The target is ribonuclease H from Rhizobiaceae.

Target sequence: MVNVYADGSFRQTSSTGGWAFVVFQNGQEIHRAHGFATGMSNNSFELMAVLKATAWIATERASTSATIWTDSRQTVKGCQISRAIWRNNGWRRIEANPKKRKRVIQDAALWKELDHQLTANPHIRIAWCRGHDDIPGNELADAMARTAAMETHVTIG

Starting binder sequence: MTIEEIKQEIESALKNKNHYKAALMTMALYRKVGDKDEILSFIRNVLKAQGVSEDMQDIHEDFRSEVIDDAN

In silico complex, binder last:
């Protein structure tokens, strides 16, 4: 049983963000990763964290049931509900009234890649966990993502 | 389709995790009923009866509210 905690962080003042995930197998931490980038948004880094975690599992734990935990309701909504709708709707938001046209899907490229990975790897589940609720894996991923967002300031020197 | 037929299609679609059909039928239901809160309550009751957790009920409600708002 593999449990992964993924989280993203975005610093609006510097337009920098970080993503992180930590992997547990049989209650033991076996891997962690993080990265950073400039631009984008908080939702983008939440999504990126889950995508990076999904890609790692697909490669390094290809035959093992895995759950990726995120505290991002938008990411869970996208993974569990929206991506199937978007795929069947030409990768556009569903809308009944052309006069009320809505925006294209934010981060569509990331969502297409995550959709491809999840579809190819049905042993990977995306689940929601409450943020800031004393869940050690989630708190670790959050701290790593925040630190990664600040690494842009330190390493850019 | 009648309101009851659309409601049955939504219930079946949600049970089978056919979220595209559930979204299309939700828009069709809204066109006949015209009351956003009535539709959201119906969907929450369906999900509750299907054993969906309260957290996922909230996520579904957020999504359905968004779909209805886009249709207006």
């Amino acid at each position: 049983m593999v449990n992964v905690y993924a989280d993203g962080s975005f610093r609006q003042t510097s337009s920098t963000g970080g993503w992180a995930f930590v992997v547990f197998q049989n209650g033991q931490e076996i891997h962690r990763a993080h990265g950073f980038a400039t631009g984008m948004s908080n939702n983008s880094f939440e999504l990126m964290a889950v995508l990076k975690a999904t890609a790692w599992i697909a490669t390094e734990r290809a035959s093992t049931s895995a759950t990726i935990w995120t505290d991002s309701r938008q990411t869970v909504k996208g993974c569990q509900i929206s991506r199937a709708i978007w795929r069947n709707n030409g990768w556009r938001r569903i809308e009944a009234n052309p006069k009320k046209r809505k925006r294209v899907i934010q981060d569509a490229a990331l969502w297409k890649e995550l959709d491809h990975q999840l579809t190819a790897n049905p042993h990977i589940r995306i689940a929601w966990c409450r943020g800031h609720d004393d869940i050690p894996g989630n708190e670790l991923a959050d701290a790593m993502a925040r630190t990664a967002a600040m690494e842009t300031h330190v390493t850019i020197g | 389709m009648t309101i009851e037929e659309i409601k049955q299609e939504i219930e079946s679609a949600l049970k089978n995790k056919n979220h595209y059909k559930a979204a299309l039928m939700t828009m069709a239901l809204y066109r006949k009923v015209g009351d956003k809160d009535e539709i959201l309550s119906f969907i929450r009751n369906v999900l509750k009866a299907q054993g969906v957790s309260e957290d996922m009920q909230d996520i579904h409600e957020d999504f359905r509210s968004e779909v209805i708002d886009d249709a207006n």

Binding has not been measured, and every structure and effect described here is a computed prediction.

Trial 1 makes the replacement D55A in helix 4 of the binder, where Asp55 rests against Trp128 on a strand of the target. Binding-wise, the variant is predicted to be essentially unchanged, and the starting design stays as the parent sequence. Ala55 still reaches the tryptophan, which suggests that this contact does not need the carboxylate.

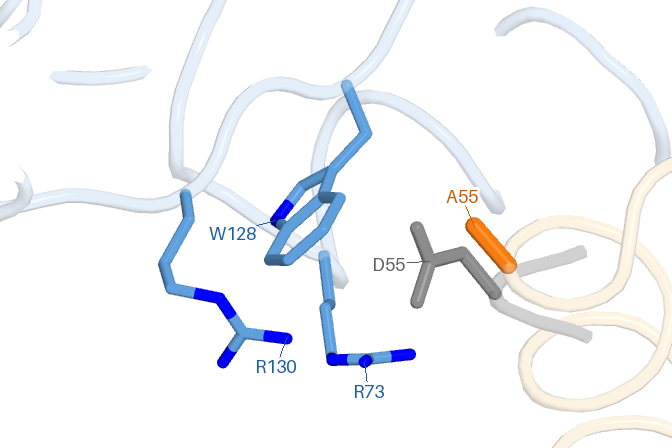
D55A beside target Arg73, Trp128 and Arg130, with the old side chain in gray, the new one in orange and target residues in blue. Here and below, any dashes link polar atoms that lie close in one sampled model; the text follows the consensus of the predictions, so the two can differ.

Trial 2 is F63P, also in helix 4. The binder's Phe63 lies against the target's helical residues Lys77, Ile81 and Ile85. F63P is predicted to strongly disfavor binding and is dropped. The variant has no reliable placement on the target. Proline removes a broad hydrophobic ring and lacks the backbone NH that a helix needs, so both packing and helix shape probably suffer.

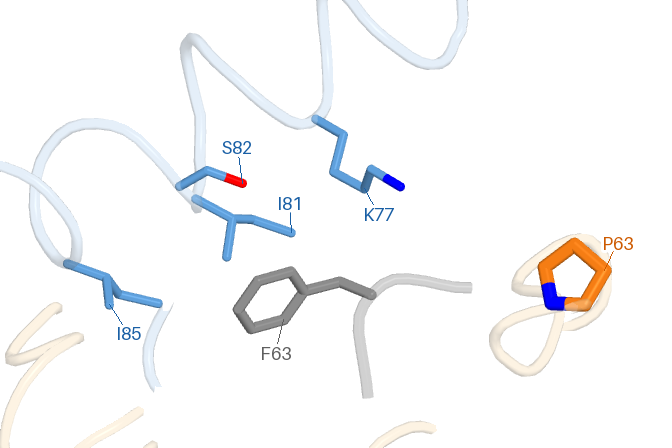
F63P overlaid on the parent's pose, with target Lys77, Ile81, Ser82 and Ile85.

Trial 3 combines M27W and D70K. Met27, in binder helix 2, touches the target's loop residues Ile94 and Ala96, while Asp70, in helix 4, forms a salt bridge with target Arg93. The predicted verdict is an equivalent binder, so the parent sequence stands. Trp27 keeps only the contact with Ala96. Lys70 brings positive charge close to the target's Arg93 and Arg103, but also makes a backbone hydrogen bond to its Lys100. That bond might offset the repulsion, though the effects of the two replacements cannot be separated.

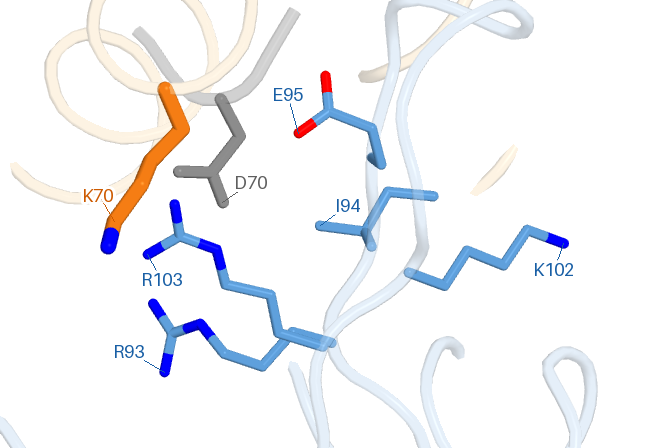
D70K with target Arg93, Ile94, Glu95, Lys102 and Arg103.

Trial 4 tries D55N at the binder aspartate that leans on target Trp128. For D55N, predicted binding is steady, and the replacement is not kept. Asn55 preserves the tryptophan contact and adds a hydrogen bond to target Arg73, without evident benefit. Since aspartate, alanine and asparagine perform alike, this position seems undemanding.

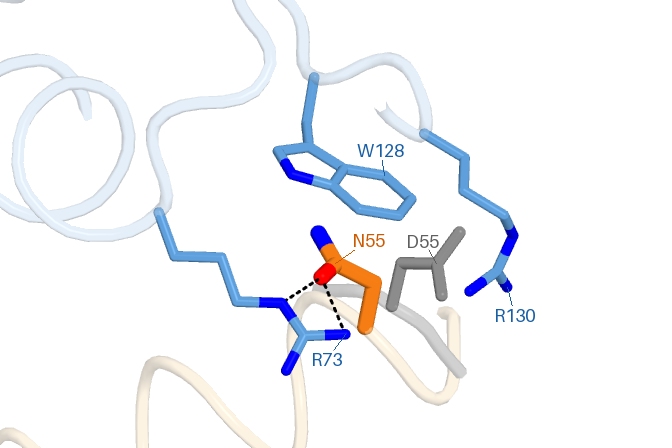
D55N with target Arg73, Trp128 and Arg130.

Trial 5 introduces A23Q in binder helix 2, where Ala23 only grazes the target's Ile85 and Ile94. After A23Q, the predicted affinity is higher, and the variant becomes the parent sequence. Gln23 fits against both isoleucines, one on a helix and the other on a loop. Although glutamine has a polar tip, its methylene groups can lie along hydrophobic side chains, and it probably fills space that alanine leaves empty.

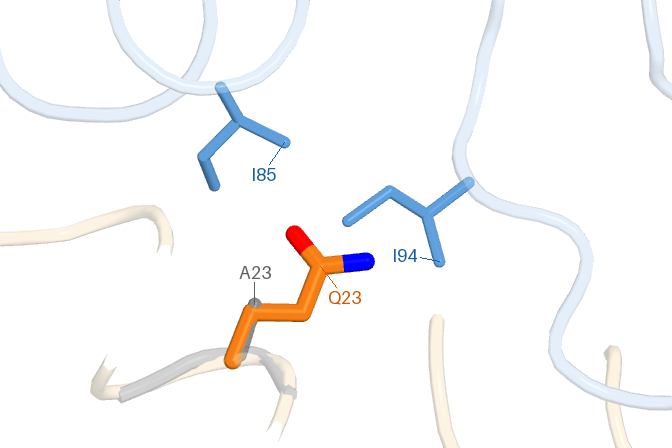
A23Q with target Ile85 and Ile94.

Trial 6 applies Q23P to the new glutamine, which sits against target Ile85 and Ile94. The replacement is predicted to weaken binding greatly, and Gln23 stays. No dependable binding arrangement emerges. Proline is likely to distort helix 2 just where it meets the target, besides giving up the reach of glutamine.

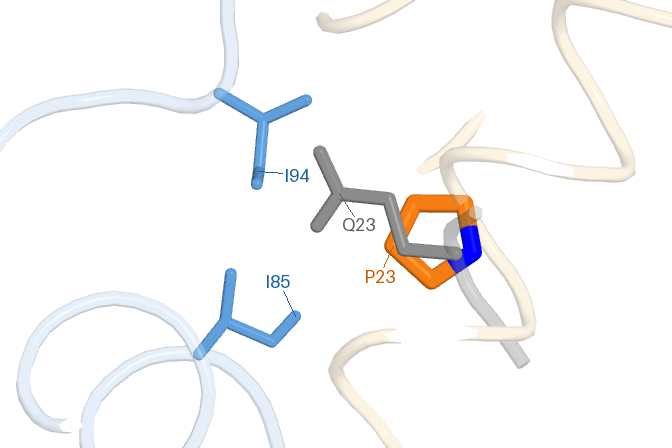
Q23P with target Ile85 and Ile94.

Trial 7 is V67P in binder helix 4, where Val67 just brushes target Ala96. In terms of predicted binding, the variant is severely impaired and is discarded. Pro67 has no persistent contact with the target, and the binder shifts position. Losing so faint a contact seems too little to explain this, so the likelier cause is disturbance of a helix that carries much of the interface.

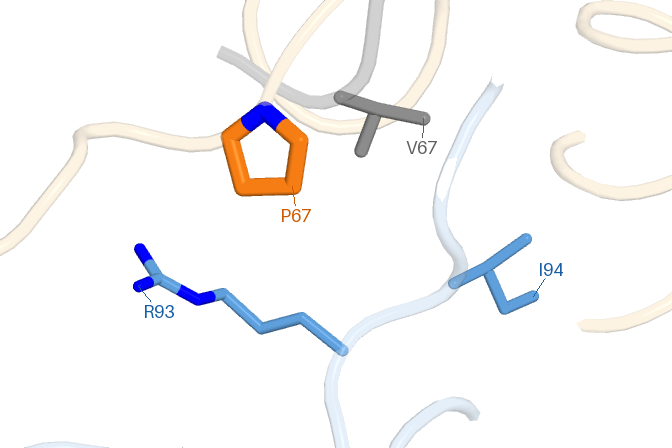
V67P with target Arg93 and Ile94, the parent binder overlaid on the variant's pose.

Trial 8 pairs Y20W with D58W. Tyr20, in binder helix 2, lies against the target's Ile85, Asn88 and Ile94, and Asp58, in helix 4, lightly touches target Arg73. Together the replacements are predicted to disfavor binding heavily, and neither is kept. Trp20 retains the tyrosine's partners and adds target Asn89, while Trp58 presses on the target's Arg73, Val76 and Trp128. The binder's Asp70 also ends up near target Glu95, a like charge. That repulsion or the bulk of the rings may be responsible, but the wider packing does not itself explain the loss.

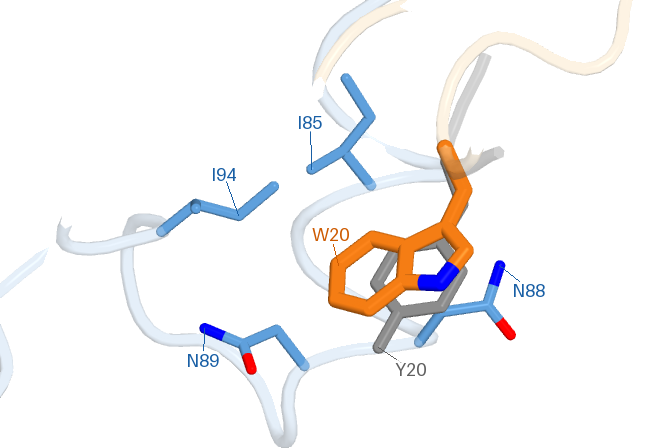
Y20W with target Ile85, Asn88, Asn89 and Ile94.

Trial 9 tests D70K alone. In the current parent sequence, Asp70 forms salt bridges with the target's Arg93 and Arg103 and a backbone hydrogen bond to its Lys100. The computed verdict is an impaired binder, so Asp70 stays. Lys70 lies against Arg93, trading attraction for like-charge contact, and the bond to Lys100 is gone. An acid appears to suit this basic loop better. The neutral result in trial 3, which included M27W, lacked Gln23 and had the Lys100 bond, suggests that the cost depends on context.

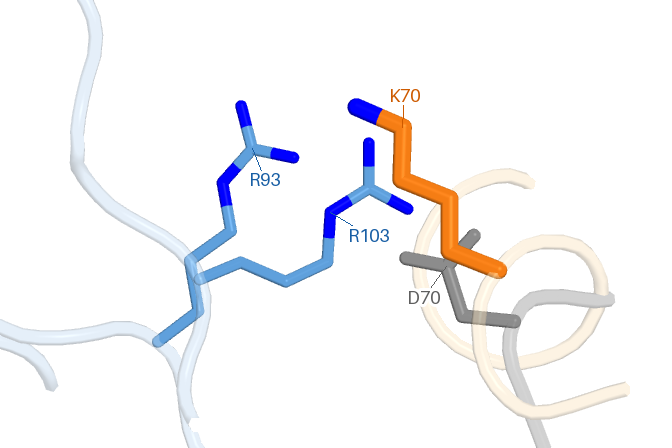
D70K with target Arg93 and Arg103.

Trial 10 makes I59V and E66A in binder helix 4. Ile59 nestles against the target's Val76 and Lys77, and Glu66 forms a salt bridge with that same lysine. For this pair, predicted binding is far lower, and the parent sequence is retained. The variant cannot be placed on the target with confidence. Valine shortens a hydrophobic contact and alanine removes a charge pair, so the grip around Lys77 may loosen from both sides, though either change could dominate.

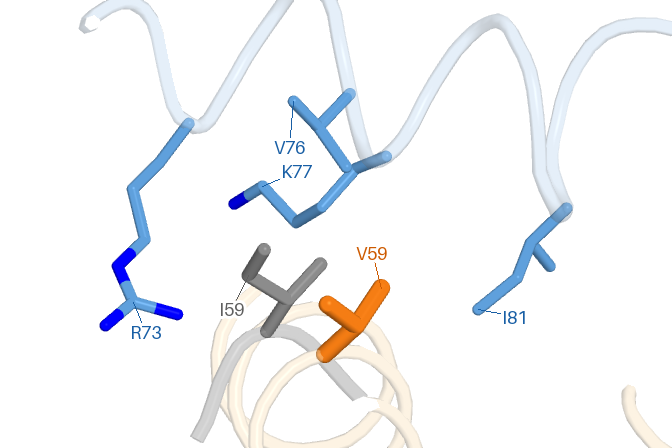
I59V with target Arg73, Val76, Lys77 and Ile81.

Trial 11 combines R31M and I59R. Arg31, in binder helix 2, is in marginal contact with target Ala96, while Ile59 sits against target Val76 and Lys77. After these replacements, the expected affinity is much lower, and both are dropped. The position of the binder is again uncertain. I59R is the more natural suspect, as it puts a long, positive side chain at a hydrophobic contact flanked by the target's Arg73 and Lys77, but it is not tested alone.

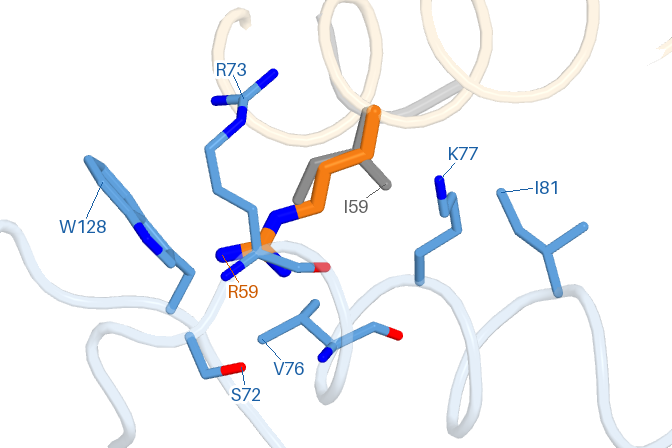
I59R overlaid on the parent's pose, with target Ser72, Arg73, Val76, Lys77, Ile81 and Trp128.

Trial 12 makes E61H and A71M in binder helix 4. Glu61 has no lasting contact with the target, and Ala71 touches target Ala96. The pair is predicted to strengthen binding, and both replacements join Gln23 in the parent sequence. His61 also stays clear of the target, while Met71 keeps the contact with Ala96. The longer, flexible methionine may cover the loop better, or removing the charge at position 61 may help indirectly. The partners are unchanged, so they do not reveal which matters.

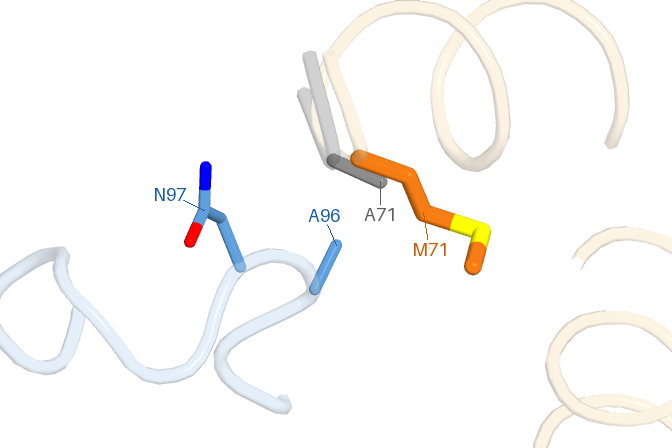
A71M with target Ala96 and Asn97.

Trial 13 is K21H in binder helix 2, at a lysine that does not consistently touch the target. Binding-wise, the variant is modelled as unchanged, and Lys21 stays. His21 makes no regular contact either, as expected of a position outside the interface.

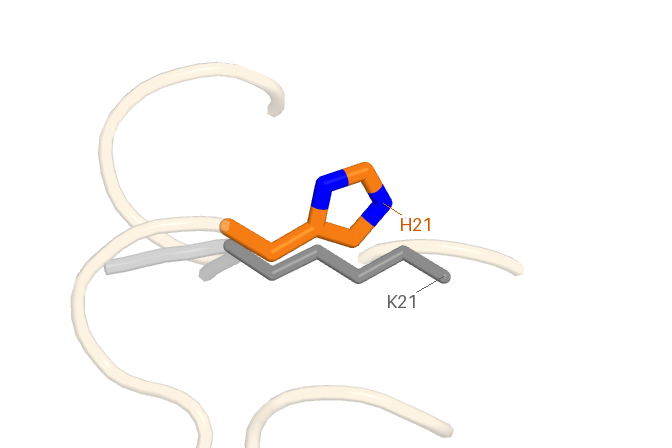
K21H, with no target residue near enough to draw.

Trial 14 combines Q23L and F63Y. The binder's Gln23 contacts target Ile85 and Ile94, and its Phe63 contacts target Lys77, Ile81 and Ile85. These replacements within the binding region are predicted to disfavor binding strongly and are not kept. Leu23 and Tyr63 touch the same partners, but contacts elsewhere rearrange. Binder Asp58 loses a backbone hydrogen bond to target Arg73, binder Asp70 exchanges its salt bridge with target Arg93 for a backbone hydrogen bond to target Asn97, and binder Met56 gains contact with target Ile81. A branched leucine or an added hydroxyl may fit poorly around the isoleucines and unsettle helix 4.

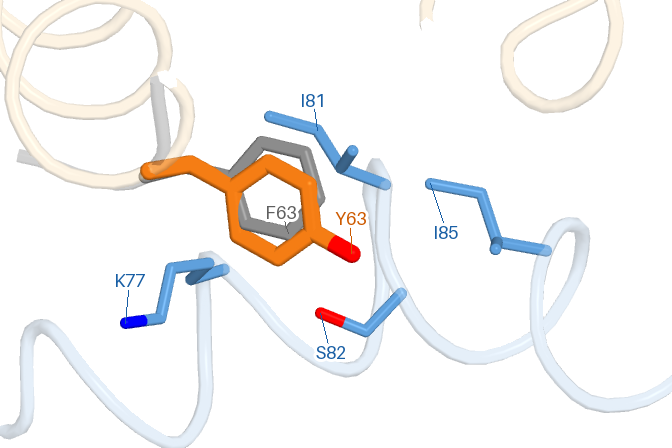
F63Y with target Lys77, Ile81, Ser82 and Ile85.

Trial 15 tries R31K in binder helix 2, where Arg31 now has no stable contact with the target. The predicted verdict is an equivalent binder, leaving the parent sequence as it is. Lys31 keeps the positive charge and likewise stays out of the interface, which probably explains the tolerance.

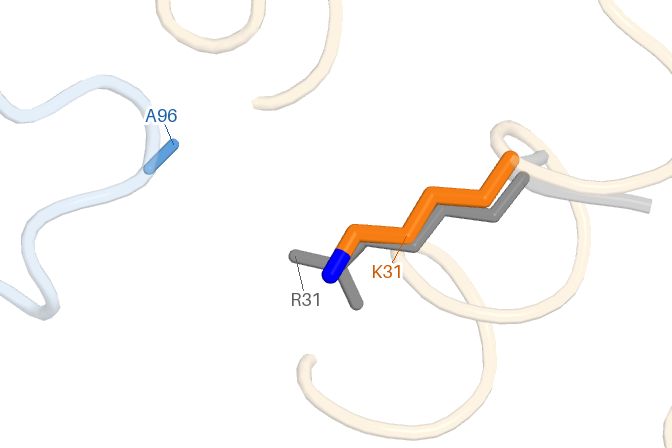
R31K with target Ala96.

Trial 16 repeats Q23P, this time in the parent sequence carrying His61 and Met71. Gln23 still rests on target Ile85 and Ile94. For Q23P, computed binding is much lower, and glutamine is retained. Once more there is no trustworthy placement, suggesting that the changes in helix 4 cannot make up for a proline in helix 2.

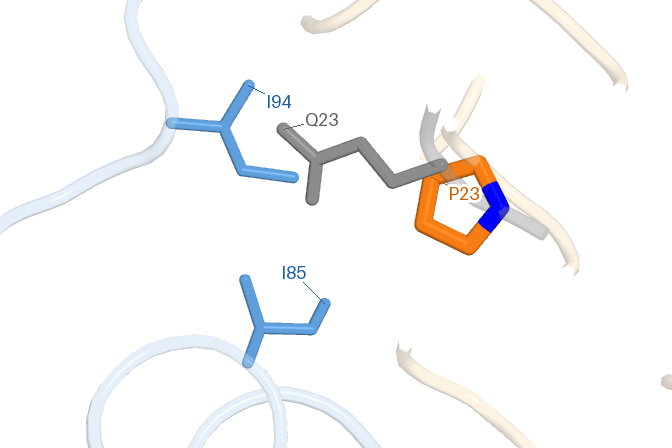
Q23P with target Ile85 and Ile94.

Trial 17 makes H19F and Q23A in binder helix 2. His19 forms a hydrogen bond to the backbone of target Gln80 and lies against target Ile81 and Ile85, while Gln23 spans target Ile85 and Ile94. After this pair, the predicted affinity is far lower, and the variant is discarded. Phe19 keeps its isoleucine contacts but cannot make the hydrogen bond, and Ala23 reaches only Ile85. The binder shifts, with its Tyr20, Asp55 and Met56 leaving the target's Ile94, Trp128 and Gln80, respectively. New contacts, including hydrogen bonds from binder Tyr20 to the target's Asn88 backbone and from binder Ser65 to target Lys77, do not compensate. Undoing A23Q probably contributes, and the missing histidine bond may add to the loss.

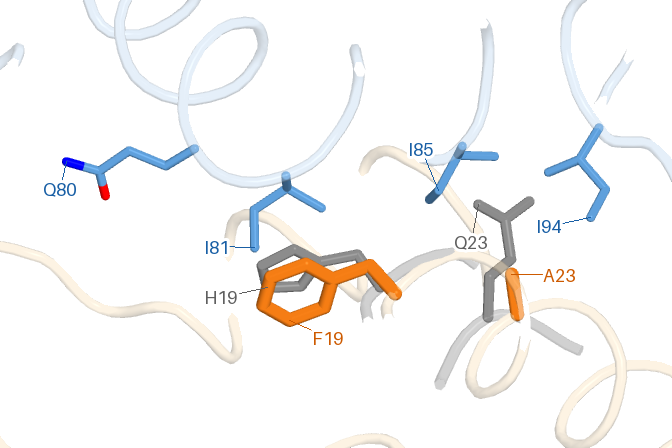
H19F and Q23A with target Gln80, Ile81, Ile85 and Ile94.

Trial 18 combines I3V in binder helix 1 with H61L in helix 4. Neither old residue is in regular contact with the target. The pair is predicted to leave binding about the same and is not adopted. Val3 and Leu61 also remain outside the interface, although binder Asp58 loses its backbone hydrogen bond to target Arg73. Neither that bond nor histidine at position 61 therefore appears essential.

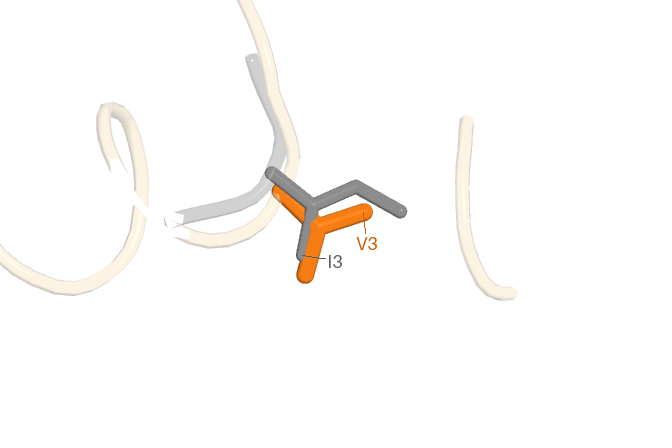
I3V, with no target residue near enough to draw.

The best design overall is the parent sequence from trial 12, carrying A23Q, E61H and A71M. It is predicted to bind far better than the starting design, and its interface is modelled with confidence.

Final binder sequence: MTIEEIKQEIESALKNKNHYKAQLMTMALYRKVGDKDEILSFIRNVLKAQGVSEDMQDIHHDFRSEVIDDMN

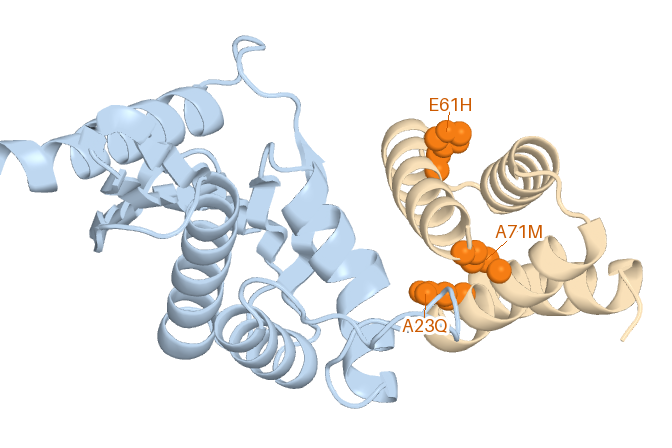
The final complex, with the target in pale blue, the binder in pale orange and side chains that differ from the start as orange spheres.

Against this target, the predictions favor a binder that covers the hydrophobic patch formed by the target's Ile81, Ile85 and Ile94. Binder helix 2 does so with His19, whose ring can both pack and hydrogen-bond to the target backbone, aromatic Tyr20, and Gln23, which reaches further than alanine and is the only gain traced to a single replacement. The binder's Leu24, Met27 and Met71 add nonpolar contact with the target's loop at Ile94 and Ala96. In helix 4, the predictions favor retaining hydrophobic Ile59 against target Val76 and Lys77, and Phe63 against target Lys77, Ile81 and Ile85.

Around this patch, the favored side chains are acidic, with the binder's Asp62, Glu66 and Asp70 paired with the target's Arg73, Lys77 and Arg93, respectively. Binder positions 21, 31 and 55 tolerate the replacements tried, as do 3 and 61. The predictions argue against proline at binder positions 23, 63 and 67 and, less firmly, against positive charge at 70. Evidence from paired replacements also cautions against shrinking or charging Ile59, removing Glu66, adding tryptophans at 20 and 58, or assuming that similar-sized side chains can stand in for His19, Gln23 and Phe63.